The target is a DUF6180 family protein from Paracoccus.

Target sequence: MRSSLGIPFNVPARNGAFPPMRSGSGGLILWSYLRSDSMTAFGTHGELSMTRFTLLLSAAGLCGLSLPAFAQNADFSLTYHVERTPAAQLSIETCGDVVAQMAQQAGLRADTQSHPGQLVTVIGGDEGNGAFIAQCIAVEGTTVSVVQGIDYRQQKGSLGNFADQAFAAVKAAVN

Starting nanobody, numbered sequentially along the chain: EVQLVESGGGVVQPGGSLRLSCVASRIIAGFSIIAWYRQTPGNQRDWLATINDDGNAFYADSVKGRFTVSRDNAKNTVYLQMNSLRPEDTALYYCRDFAGEYWGQGTLVTVSS

Backbone model:
Amino acid sequence: MRSSLGIPFNVPARNGAFPPMRSGSGGLILWSYLRSDSMTAFGTHGELSMTRFTLLLSAAGLCGLSLPAFAQNADFSLTYHVERTPAAQLSIETCGDVVAQMAQQAGLRADTQSHPGQLVTVIGGDEGNGAFIAQCIAVEGTTVSVVQGIDYRQQKGSLGNFADQAFAAVKAAVN
Amino acid sequence: EVQLVESGGGVVQPGGSLRLSCVASRIIAGFSIIAWYRQTPGNQRDWLATINDDGNAFYADSVKGRFTVSRDNAKNTVYLQMNSLRPEDTALYYCRDFAGEYWGQGTLVTVSS
């Protein structure tokens, strides 16, 4: 069994679940190619409006309107949770065991790796559909609980729902 | 207002069984995630088991295999079946509605030889 899904674990922690980050207002994420089809989601009225819109701009010259590039991660949706709990109220072993029990009940593949007193990691998913990771980290008398789910589609699905449910279960196991 | 009321506690011999009940007042919308805890004097509450609204349950290692949680949504009731009781299971037992942050008053379980 592969203990690794080949998915990077350096996604920044956030409180709560987000849709994929849109930082078009930030202008800092330049994915460089916004297809005309994507723009219909925000202001066009018809299936052909993007093609006509493009042709009209070309024929009439430039109106000076530039639309922001939308940095869409169309191939996934990430849900994440992070919490700090005094270690006396939630051990990393309990945190990891709860997530593993939740994964089993959800019918998800899961692999638990333990570094005693330091870290318990539960990794798994539903291949083709998404993945999850939970990291229960011992930091100076605190348990840091990180639960993340990624769906390999633009909208939250079963892995994001699992992340919510697993994180709620971890919180319900706090003394 | 919502109240949780635990019942079913009592005195039992080691190896015995008890079934605790946690009943919610009518006003708990969703009676969704219910957890059982126990507490001995001078200690914080210890988490024992949790059950979701769909009936999936998970347990602390200390009670896994001996305790079973179940629910009857028609009665707004969650049960804790405690088997193979030991003297160290003597405690005040609480239920908690995690979504609404409500606690019950507790029911006393005494396991005495």

All structures and binding effects described here come from computation, and none has been measured at the bench.

## Positions 57 and 98

What happens when the binder's Ala57 goes to Lys and its Phe98 to Val? Predicted binding is improved, and this mutant becomes the reference. In CDR2, Lys57 keeps the backbone hydrogen bond to the target's Gln105. In CDR3, Phe98 lay against the target's Lys171 and Ala172, while the smaller Val keeps only Ala172. Elsewhere, binder Asp54 gains a hydrogen bond to target Gln165, and binder Tyr37 loses one to the backbone of target Val174. Neither change can be credited alone.

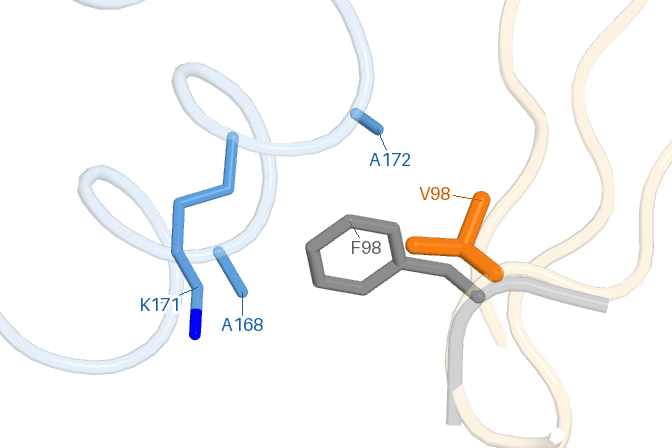
Phe98 to Val beside the target's Ala168, Lys171 and Ala172, with the old side chain gray, the new one orange and target residues blue. In every panel, a dashed line is a polar contact in that particular model; the text counts only contacts that most of the models share.

## Tyrosine at 58

How does Phe58 to Tyr fare in CDR2? It is predicted to diminish binding sharply. The Phe ring rested on the target's Gln101, Met102 and Ala169, but the mutant has no reliable placement. Perhaps this largely nonpolar spot cannot accommodate a ring extended by a hydroxyl.

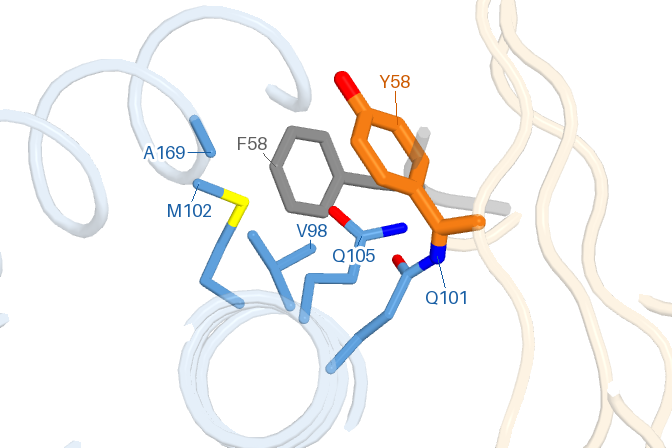
Phe58 to Tyr near the target's Val98, Gln101, Met102 and Ala169.

## Phenylalanine at 56

What about Asn56 to Phe, also in CDR2? Predicted binding is greatly improved, making this the new reference. Asn touched only the target's Gln105, whereas Phe reaches Met102 and Ala106 as well. The broad ring probably shields nonpolar helix surface that the small, polar Asn left uncovered.

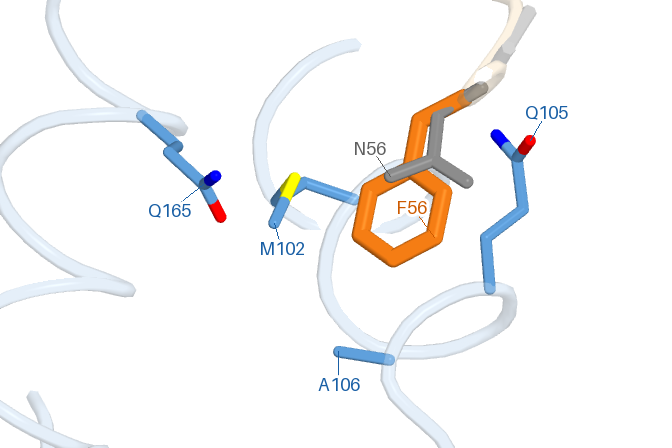
Asn56 to Phe with the target's Met102, Gln105 and Ala106.

## Positions 55 and 56

What do Gly55 to Val and Phe56 to Tyr do together? They reduce predicted binding. Position 55 still just grazes the target's Gln105, and Tyr covers the same residues as Phe, so the contacts don't explain the drop. The added hydroxyl or the loss of a flexible glycine could be responsible.

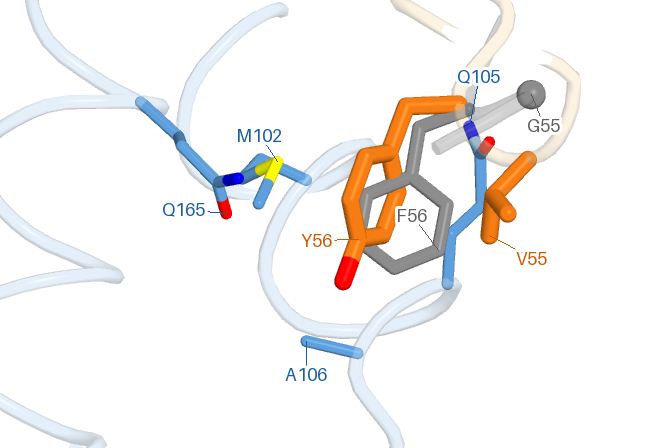
Phe56 to Tyr and Gly55 to Val near the target's Met102, Gln105 and Ala106.

## Positions 54, 57 and 58

How does CDR2 respond to Asp54 to Lys, Lys57 to Gln and Phe58 to Arg? Predicted binding is heavily reduced. The old residues bonded to the target's Gln165 and Gln105 and covered the surface around Met102, but the mutant cannot be placed with confidence. A long, charged Arg on that surface is one suspect.

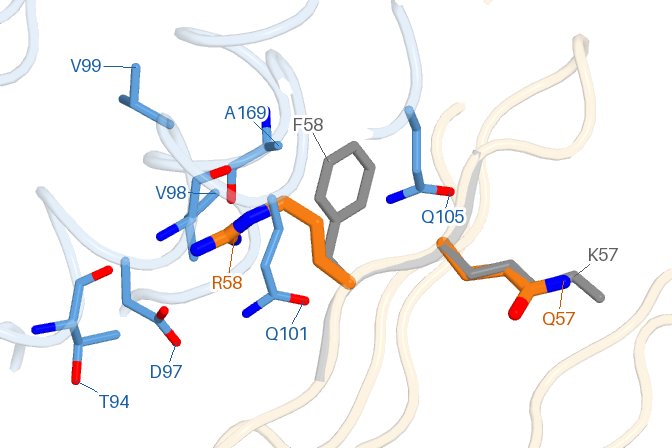
Phe58 to Arg and Lys57 to Gln, overlaid on the reference pose near the target's Val98, Gln101 and Gln105.

## Threonine at 52

What does Asn52 to Thr do in CDR2? This single change is predicted to diminish binding greatly. Asn only brushed the target's Gln165, and Thr makes no lasting contact. So slight a touch hardly accounts for the loss, and Asn may instead help shape the loop.

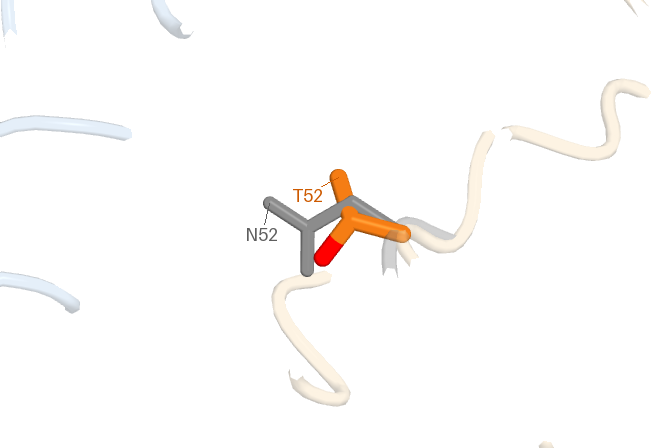
Asn52 to Thr, with the reference overlaid on the mutant's pose and no target residue near enough to draw.

## Positions 58, 59 and 96

What comes of Phe58 to Ile, Tyr59 to Arg and Arg96 to Tyr? Predicted binding is reduced. Ile keeps the Phe contacts and adds the target's Val98, and Arg59 retains the backbone hydrogen bond to target Gln101. In CDR3, position 96 loses its light touch on the target's Lys171, Ala172 and Val174. Hydrogen bonds from binder Tyr37, Trp47 and Thr50 to the target's backbone also shift, leaving no clear culprit.

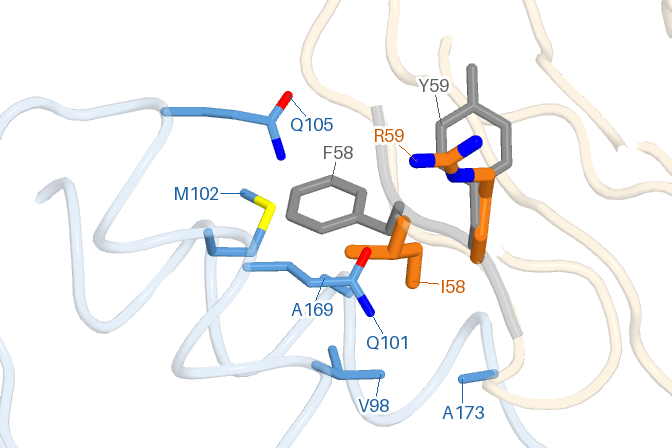
Phe58 to Ile and Tyr59 to Arg beside the target's Val98, Gln101, Met102 and Ala169.

## Alanine at 55, valine at 56

And Gly55 to Ala with Phe56 to Val? The pair causes a large drop in predicted binding. Ala, like Gly, scarcely meets the target's Gln105. Val keeps Met102 and Gln105 but misses Ala106, and although binder Phe58 picks up target Val98, the shorter side chain at 56 probably leaves too much surface bare.

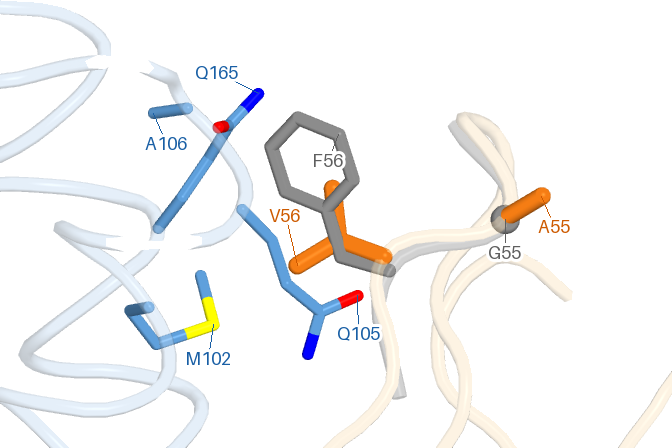
Phe56 to Val and Gly55 to Ala near the target's Met102, Gln105 and Ala106.

## Positions 35 and 59

Where do Ala35 to Val and Tyr59 to Glu lead? Predicted binding is strongly reduced. Ala35, in CDR1, lightly touched the target's Ala172, and the Tyr59 backbone bonded to target Gln101. With no dependable pose for the mutant, crowding from Val and the new charge of Glu are only possible causes.

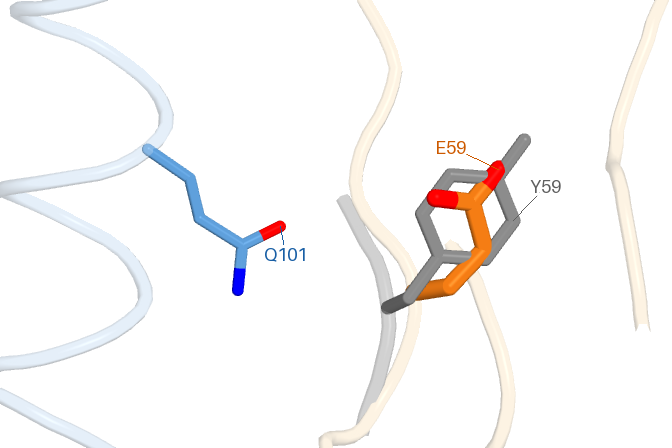
Tyr59 to Glu, overlaid on the reference pose beside the target's Gln101.

## Positions 35, 52 and 58

What if Ala35 to Val comes with Asn52 to His and Phe58 to Arg? This mutant is predicted to bind far more weakly. It has no convincing placement to compare with the old contacts at the target's Ala172, Gln165 and Met102. Each change has appeared in, or alters the same position as, an earlier poor mutant, so blame cannot be assigned.

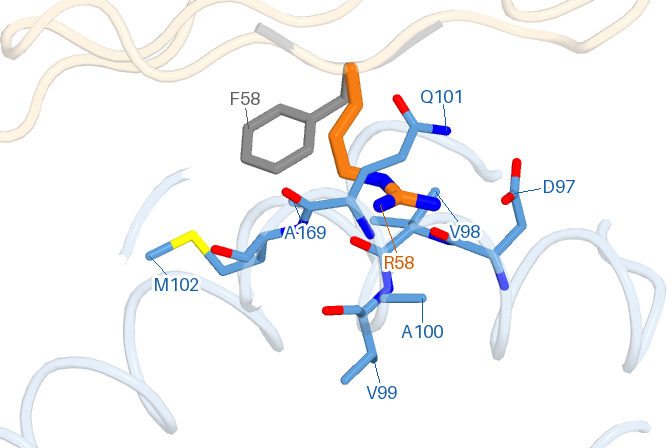
Phe58 to Arg, overlaid on the reference pose near the target's Val98, Gln101, Met102 and Ala169.

## Positions 33 and 58

How about Ile33 to Leu with Phe58 to Gln? Predicted binding falls steeply. The nanobody adopts a different pose, with CDR1 position 33 trading a faint contact with the target's Ala168 for one with Asp164. Gln58 lies against target Gln165, away from the Met102 patch, which may suit a long polar side chain poorly.

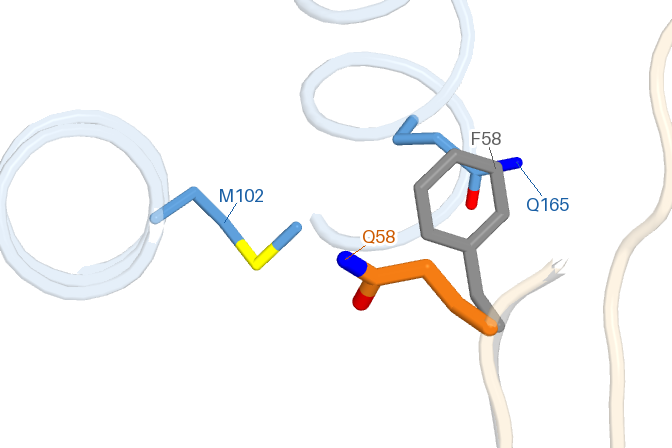
Phe58 to Gln near the target's Met102 and Gln165, with the reference overlaid on the mutant's pose.

## Histidine at 56

What is the effect of Phe56 to His? Predicted binding is greatly reduced. His keeps the target's Gln105 but loses Met102 and Ala106, leaving the same contact Asn had. Aromaticity alone seems insufficient when the ring is smaller and polar.

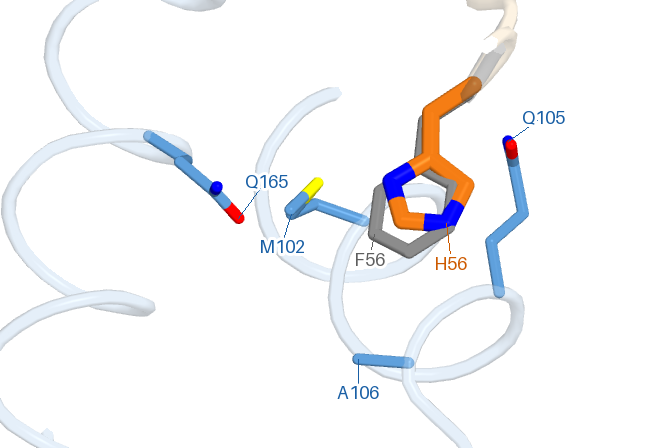
Phe56 to His with the target's Met102, Gln105 and Ala106.

## Positions 54 and 58

What follows from Asp54 to Tyr and Phe58 to Leu? Predicted binding is essentially unchanged, and the reference stays. Tyr leans on the target's Gln165 in place of hydrogen bonding to it, and binder Thr50 loses contact with target Ala172. Leu covers the same residues as Phe, suggesting that position 58 can do without a ring.

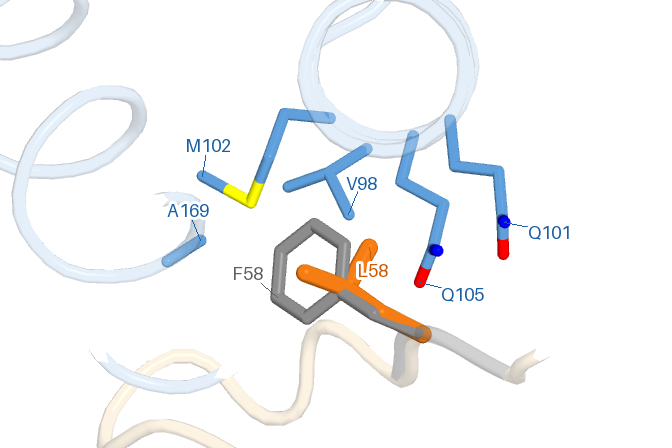
Phe58 to Leu near the target's Gln101, Met102 and Ala169, with the reference overlaid on the mutant's pose.

## Positions 33 and 56

How do Ile33 to Val and Phe56 to Leu compare? Together they are predicted to diminish binding. Val33 loses the faint touch on the target's Ala168, while Leu56 holds Met102 and Gln105 but falls short of Ala106. Leu is suitably nonpolar but may lack the reach of Phe.

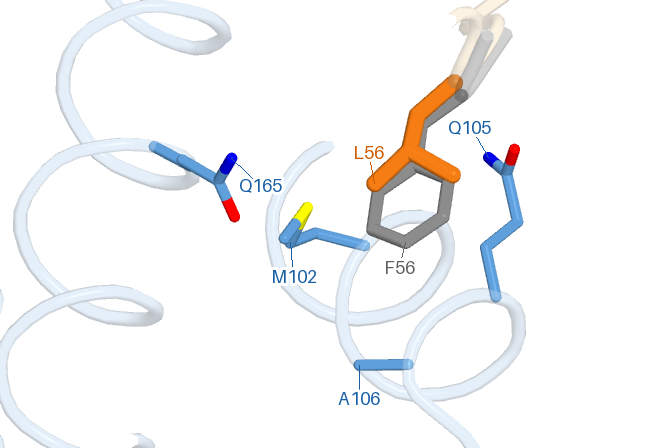
Phe56 to Leu beside the target's Met102, Gln105 and Ala106.

## Positions 50, 96 and 98

What happens with the binder's Thr50 to Arg, Arg96 to Glu and Val98 to Gln? Predicted binding is severely reduced. All of the old residues, in CDR2 and CDR3, touched the target's Ala172, and the mutant finds no trustworthy pose. Longer polar groups at 50 and 98 may fit badly around that small alanine, though the charge reversal at 96 could also matter.

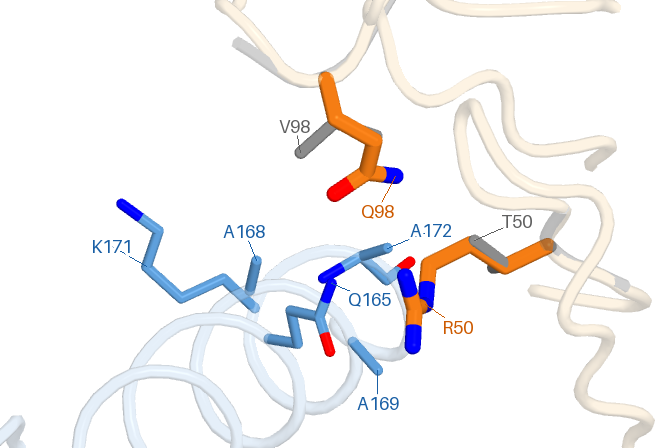
Val98 to Gln and Thr50 to Arg, overlaid on the reference pose near the target's Ala168, Lys171 and Ala172.

## Positions 30, 54 and 58

What do Gly30 to Asp, Asp54 to Gln and Phe58 to Thr produce? They are predicted to boost binding, and the mutant becomes the reference. Position 30, in CDR1, makes no stable contact either way, and Gln54 preserves the hydrogen bond to the target's Gln165. Thr58 keeps target Gln101 and Met102 and exchanges Ala169 for Val98. Its compact shape may fit well, but no change here is tested alone.

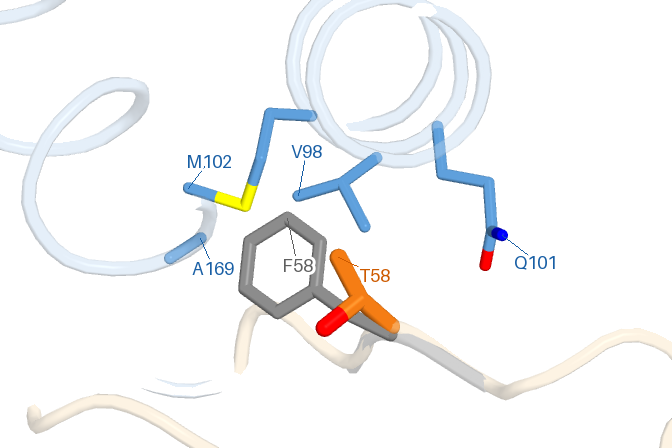
Phe58 to Thr near the target's Val98, Gln101, Met102 and Ala169, with the reference overlaid on the mutant's pose.

## What this target wants

That last mutant is the best design, with a confidently modelled interface and predicted binding far better than the start. It carries Gly30 to Asp, Asp54 to Gln, Asn56 to Phe, Ala57 to Lys, Phe58 to Thr and Phe98 to Val.

Final sequence: EVQLVESGGGVVQPGGSLRLSCVASRIIADFSIIAWYRQTPGNQRDWLATINDQGFKTYADSVKGRFTVSRDNAKNTVYLQMNSLRPEDTALYYCRDVAGEYWGQGTLVTVSS

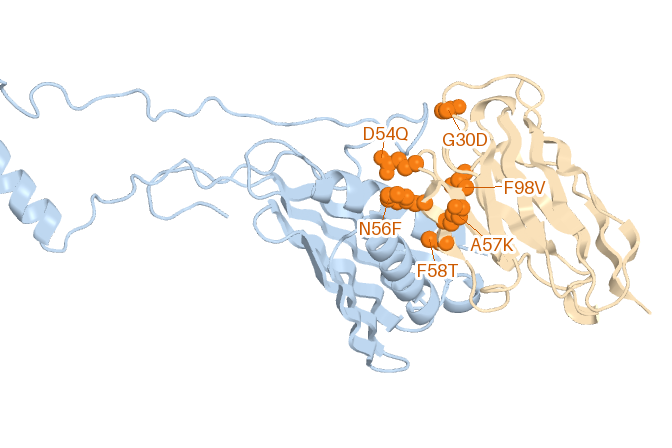
The final complex, with the target pale blue, the binder pale orange and side chains that differ from the start as orange spheres.

The predictions most clearly favor a large, nonpolar ring at binder position 56, where Phe spans the target's Met102, Gln105 and Ala106. At 58, Thr, Phe and Leu all appear in good designs, while mutants with the longer, polar-tipped Tyr, Arg or Gln do badly. Gln or Asp at 54 can hydrogen bond to target Gln165, and positions 57 and 59 bond through their backbones to target Gln105 and Gln101.

The framework, never varied here, carries much of the rest. Binder Trp47 rests on the target's Thr94, Val98, Ala172 and Ala173, binder Tyr37 and Gln44 bond to the target's backbone, and binder Lys64 forms a salt bridge with target Asp97, despite the like charge of binder Asp61 nearby.

The predictions also favor keeping the binder's Asn52 and, less certainly, its Gly55 and the small Ala35, Thr50 and Val98 around target Ala172. They argue against smaller or more polar residues at 56, and against long polar or charged side chains on the target's nonpolar helix faces.